A greasy patch bordered by charges poses a double problem: a binder must cover the nonpolar side chains closely while leaving the charged ones paired or in water. This site on a phosphoesterase from the Asgard group was such a patch, formed by a helix and neighbouring strands, and the binder was a helical miniprotein of 79 residues. All structures and effects on binding came from computed models, not measurements.

Target sequence: MKIGVISDTHDNLSAVKEAVKIFNEHEVSKILHAGDIISPFVIKEFKASLSPVTFVYGNNDGEILHLKKIIGENGFELAGRFYQDVLAGKRVAMIHGDTPIIQALIKSRMYDIIVSGHTHKRVEEKDGGVLHVNPGEACGYLTGERSICIVDLEKLSVKPIVF

Starting binder: QHRRFASARERWRYYQRLWRRYQRIKRRLMRVQRRRAALAADEEGDESEEEAAELERIEDALYREMYRVFMQMRETEQA

The binder's second helix supplied most of the interface. Its Y63, M66 and Y67 lay along the target helix running from P100 to S108, while its F70, M71 and R74 gathered around target F82. At the margins, binder K26 and D60 formed salt bridges with target D98 and K107, respectively. Each variant was made from the current lead, initially this design, and its substitutions were carried forward only if it took over that role.

The first variant combined D60W/Y67I/M71S. D60 had paired with target K107 and M71 had rested on target F82, while Y67 had nestled against target L105, S108, M110 and Y111, hydrogen-bonding to the last. The variant scored far below the starting design. It could not be placed reliably on the target, so its contacts were unknown, and no single substitution could be blamed.

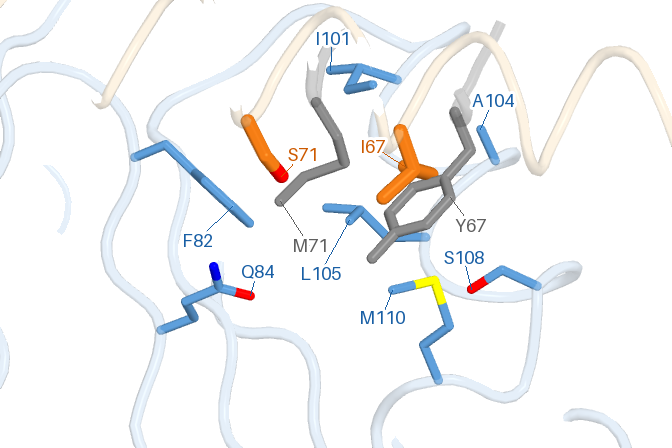
Y67I and M71S near target F82, L105 and M110, with old side chains in gray, new ones in orange and target residues in blue. These views use one predicted model apiece and draw its polar contacts as dashes; the text counts only contacts that most of the models share.

D60E/M66Y/Y67T altered the same salt bridge and tyrosine, along with M66, which had covered target P100, I101 and A104. A large predicted loss followed, again without a dependable binding geometry. Threonine may have been too short to replace the ring, or the new tyrosine too bulky for the methionine's space.

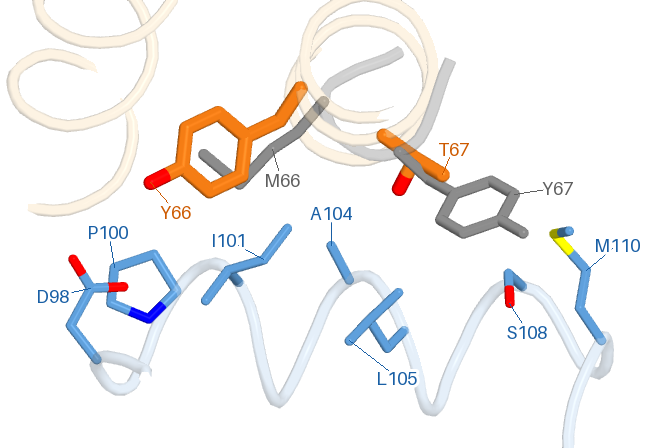
Y67T and M66Y beside target P100, I101, A104 and L105.

Y67R changed only the tyrosine lying against target L105, S108, M110 and Y111. It was predicted to weaken binding greatly, and no trustworthy arrangement of the complex emerged. This isolated position 67 as sensitive, probably because a flexible, charged side chain was a poor substitute for an aromatic ring in largely nonpolar surroundings.

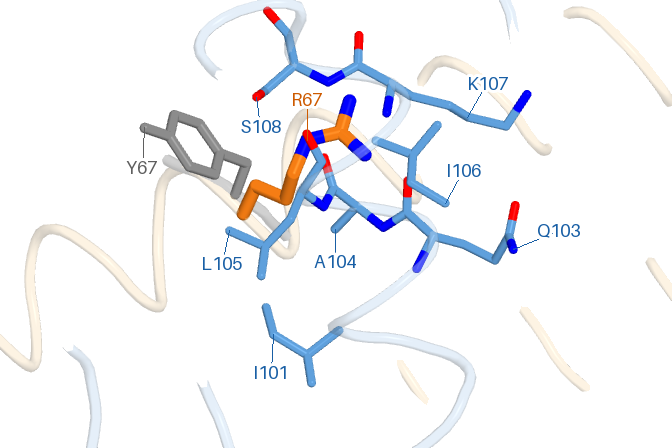
Y67R, with the variant laid onto the earlier design's pose, near target A104, L105 and S108.

R74H replaced an arginine that had leaned on target F82. The variant scored above the starting design and became the current lead. H74 kept the F82 contact, and elsewhere binder K26 settled against target P100. A compact, mostly neutral ring may have suited the phenylalanine better than a long cation did.

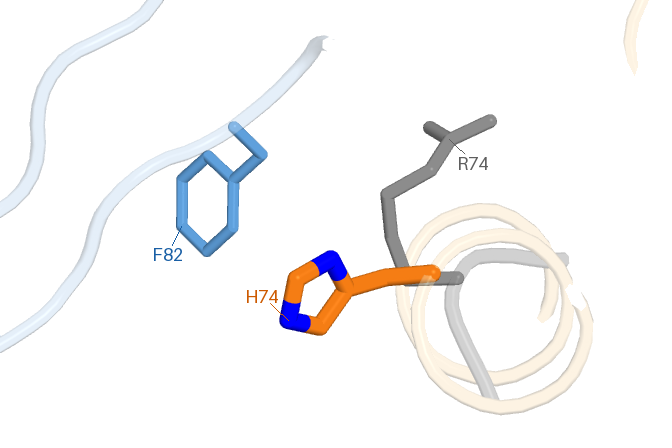
R74H next to target F82.

E77Y exchanged a glutamate that, in the current lead, formed a salt bridge with target R81. The result was a predicted loss. The tyrosine found no lasting partner on the target, suggesting that a useful charge pair had been given up for nothing in return.

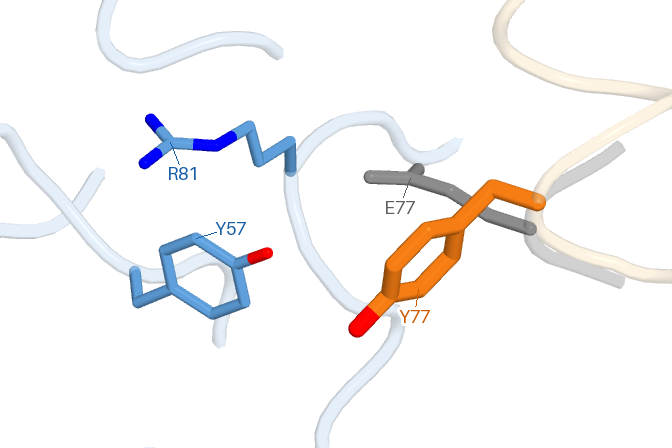
E77Y with target Y57 and R81.

D60Q put a neutral amide in place of the aspartate paired with target K107. Predicted binding was essentially unchanged, and D60 stayed. The glutamine made no persistent target contact, so this salt bridge appeared dispensable, perhaps because water solvated the separate charges about as well.

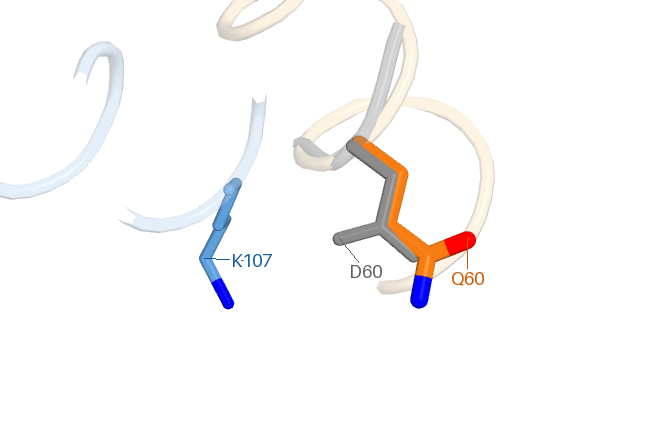
D60Q with target K107.

In K26R/Y67F/Q78R, the original lysine had contacted target D98 and P100, the tyrosine had hydrogen-bonded to target Y111, and the glutamine had grazed target A79. The variant scored below the current lead. F67 preserved the ring's packing without the hydrogen bond, R26 kept the salt bridge but left P100, and R78 held no regular contact. The missing hydroxyl was a plausible cause, though it could not be separated from the other changes.

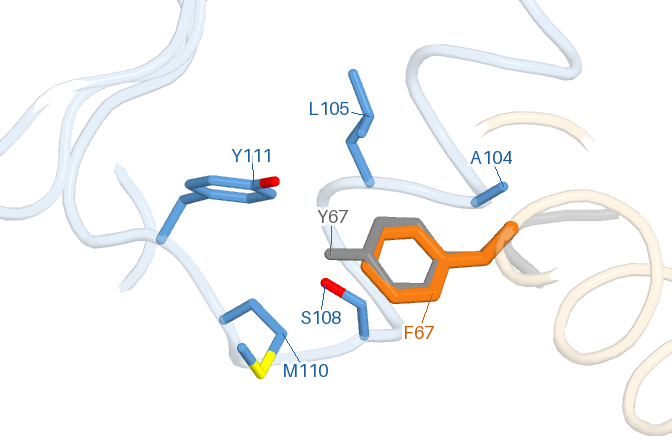
Y67F among target A104, L105, S108, M110 and Y111.

M71F introduced a ring where methionine had lain against target F82. It was predicted to weaken binding. F71 lost that contact and only brushed target Q84. The flexible methionine probably fitted against F82 in a way that a rigid ring could not.

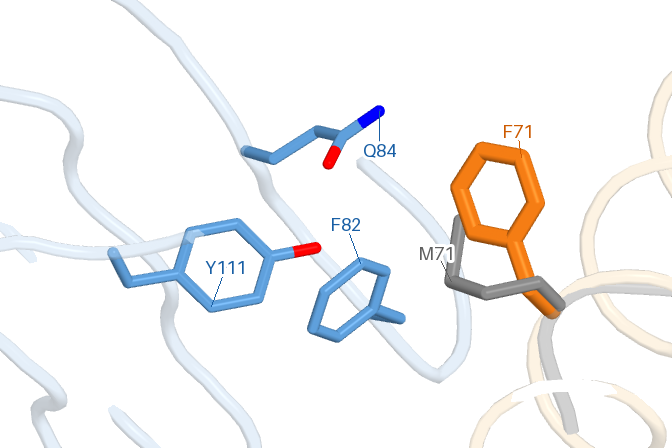
M71F near target F82, Q84 and Y111.

L29I/M30H/Y63L involved both binder helices. L29 had skimmed target P100, M30 had lacked a consistent partner, and Y63 had spanned target P100, Q103, A104 and K107. The variant scored level with the current lead and was not kept. L63 retained all those contacts except P100, which H30 now covered and I29 still skimmed. Binder Q33 gained a hydrogen bond to target Q103, while binder K26 slipped off P100, so gains and losses may have cancelled.

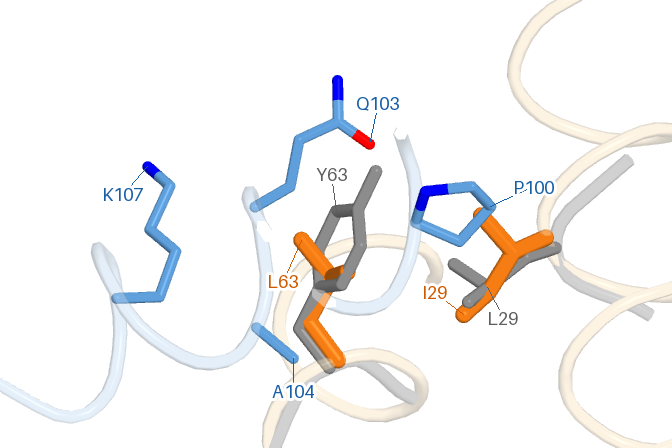
Y63L and L29I along target P100, Q103, A104 and K107.

Q1S/Y63L/R64L joined the same replacement of Y63 to substitutions at two residues that had not engaged the target. This brought a predicted gain, and all three passed into the current lead. L63 lay against target Q103, A104 and K107, L64 also met K107, and S1 remained free. Binder D60 added packing against K107, binder L29 closed onto target P100, and binder Q33 hydrogen-bonded to Q103, although binder M66 lost target I101.

Lysine has a hydrocarbon stem beneath its charge, and L64 may have helped by covering that stem while removing a nearby positive charge. The level result of the earlier variant containing Y63L fitted this reading, but R64L was never tested alone.

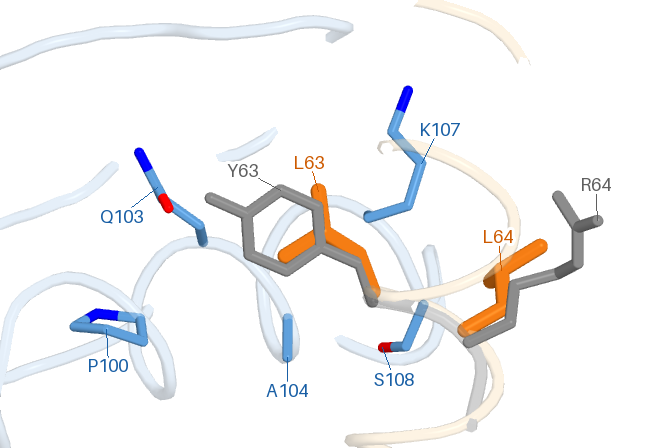
Y63L and R64L beside target Q103, A104, K107 and S108.

M66L changed the methionine now resting on target P100 and A104. The predicted effect was negligible, and M66 was retained. Leucine touched the same residues, apparently serving as an equivalent nonpolar filler.

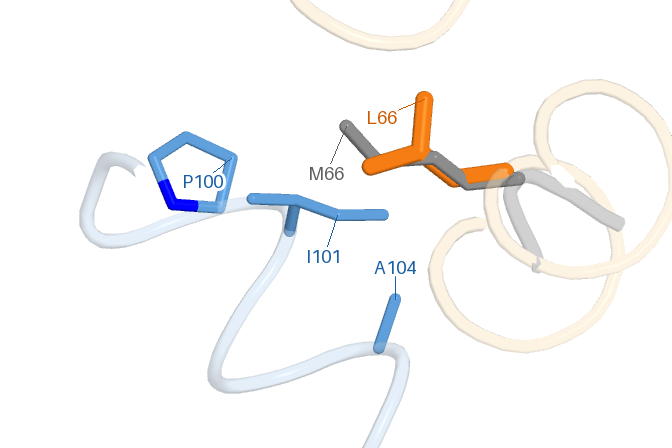
M66L with target P100, I101 and A104.

K26E/L29I/M66L repeated that substitution, reversed the charge facing target D98, and reshaped the leucine that shared target P100 with K26. The variant scored about the same as the current lead, which stood. The salt bridge disappeared, but E26 and I29 both lay against P100, and L66 additionally reached target I101. Either the charge pair contributed little or the extra packing offset its loss.

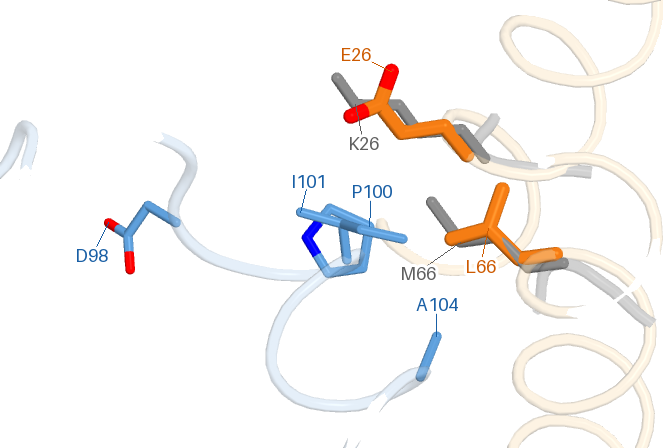
M66L and K26E near target D98, P100, I101 and A104.

A61R placed a long cation where alanine had made no sustained target contact. Neither a gain nor a loss was predicted, and the substitution was dropped. R61 likewise found no partner, and binder Y67 lost a contact with target A104 at no evident cost.

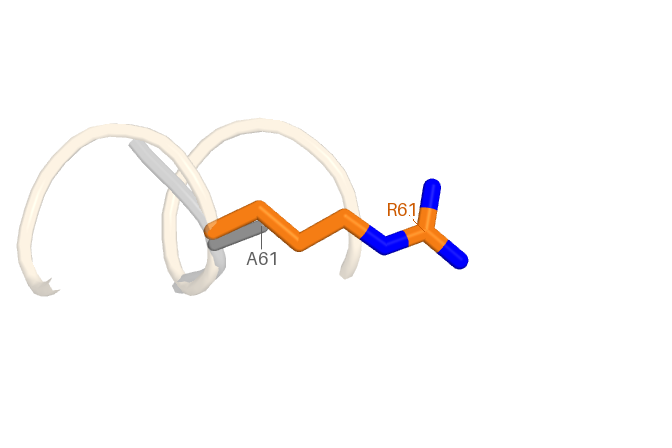
A61R, with no target residue close enough to be drawn.

D42A removed a charge from the binder's first helix, at a position clear of the target. The variant scored on a par with the current lead and was set aside. Alanine also stayed outside the interface, which probably explained the indifference.

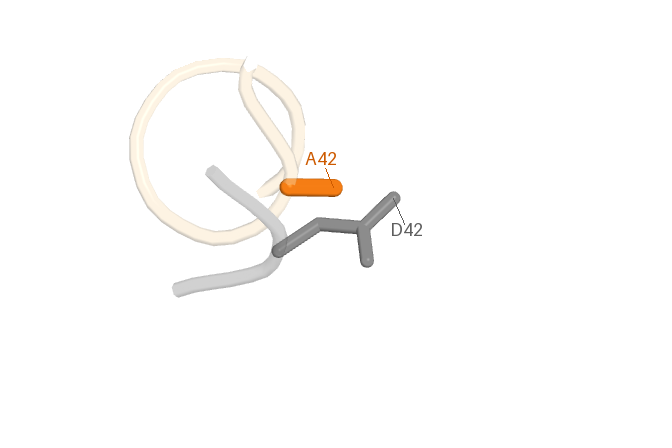
D42A, with no target residue within drawing range.

E54A trimmed a glutamate on the second helix that had no partner on the target. Predicted binding held steady, and the current lead remained. Alanine added no contact, and its general tendency to favor helices brought no visible benefit.

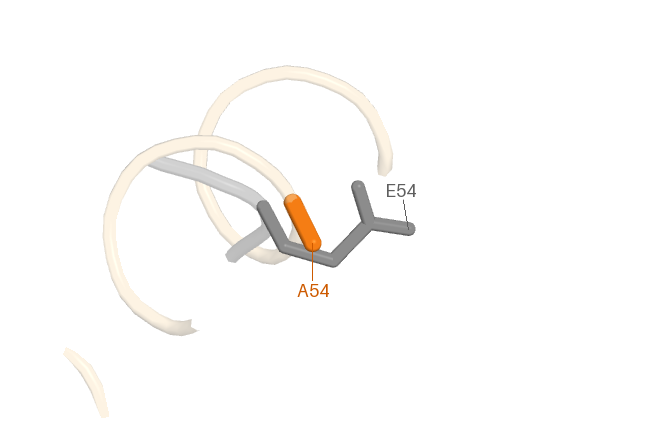
E54A, without any target residue near enough to show.

L63Q/M66V/M73T replaced three nonpolar residues. L63 had covered target Q103, A104 and K107, M66 had covered target P100 and A104, and M73 had just reached target R81. The variant scored far below the current lead. Q63 kept its neighbours and even hydrogen-bonded to the backbone of A104, but V66 touched only A104 and T73 had no stable contact. Binder K26 and L29 also left P100, and the bridge to target D98 broke. Uncovering the proline may have outweighed the new hydrogen bond, though each substitution's share was unresolved.

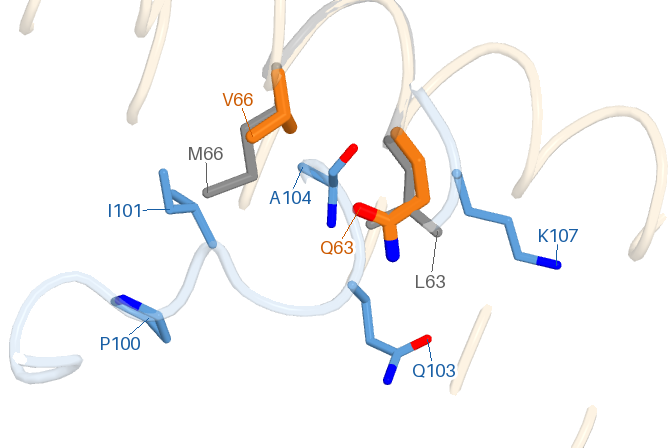
L63Q and M66V along target P100, I101, Q103, A104 and K107.

Y22L/F70W/M73S enlarged the ring seated among target F82, I95 and I101, and changed Y22 and M73, which had lightly touched target I101 and R81, respectively. It was predicted to weaken binding. Yet W70 kept the ring's partners and added R81, S73 hydrogen-bonded to R81, L22 still grazed I101, and binder K26 and M66 both gained I101. The contacts did not explain the loss.

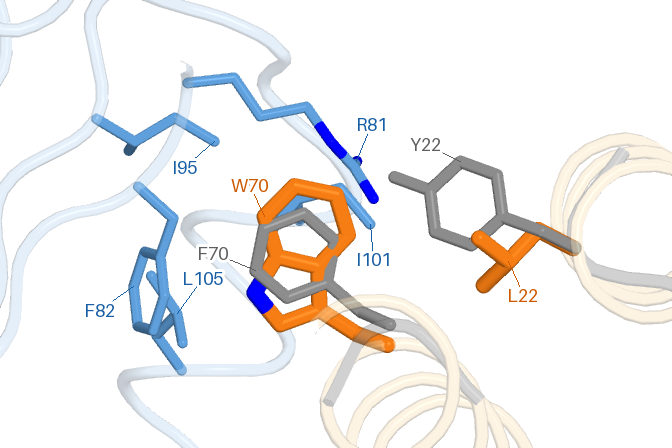
F70W and Y22L near target R81, F82, I95 and I101.

E54R reversed the charge of the second-helix glutamate that lay away from the target. The variant scored alongside the current lead and was not adopted. Arginine made no target contact either, and together with E54A this suggested that charge mattered little here.

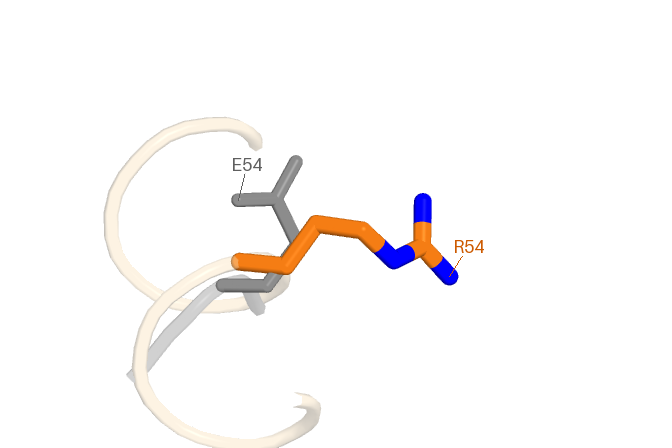
E54R, with no target residue lying close enough to appear.

The best design overall carried Q1S/Y63L/R64L/R74H. It scored far above the starting binder, and its interface was predicted with confidence.

Final binder: SHRRFASARERWRYYQRLWRRYQRIKRRLMRVQRRRAALAADEEGDESEEEAAELERIEDALLLEMYRVFMQMHETEQA

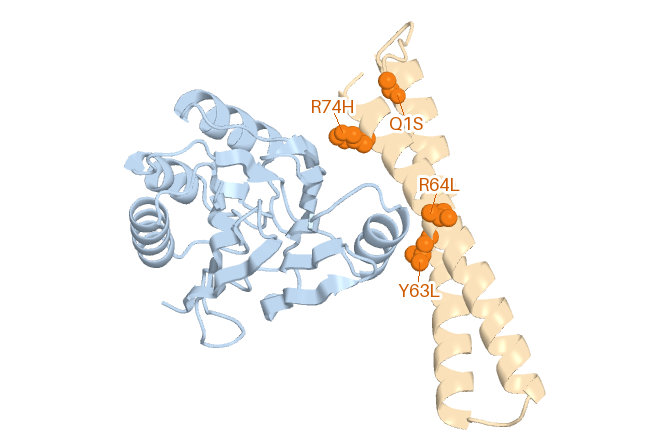
The whole final complex, with the target in pale blue, the binder in pale orange and the side chains that differ from the start as orange spheres.

Taken together, the predictions favored a closely fitted, mostly nonpolar helical face. At its centre were binder Y67, offering a ring to target L105 and M110 and a hydrogen bond to target Y111, and binder F70, seated among target F82, I95 and I101. Beside F82, they preferred flexible methionine at binder position 71 and compact histidine at 74. Along the target helix, they favored leucines together at binder positions 63 and 64 against target K107, with methionine or leucine at 66 and the side chains at 26 and 29 keeping target P100 covered.

Among the salt bridges, that between binder E77 and target R81 appeared most worth preserving, whereas those from binder positions 26 and 60 could be lost in variants that scored level. The predictions argued against arginine at binder position 67, phenylalanine at 71 and tyrosine at 77. With less certainty, because the substitutions came in groups, they also disfavored other replacements of Y67, tryptophan at 70, and a polar residue at 63 combined with a shorter one at 66.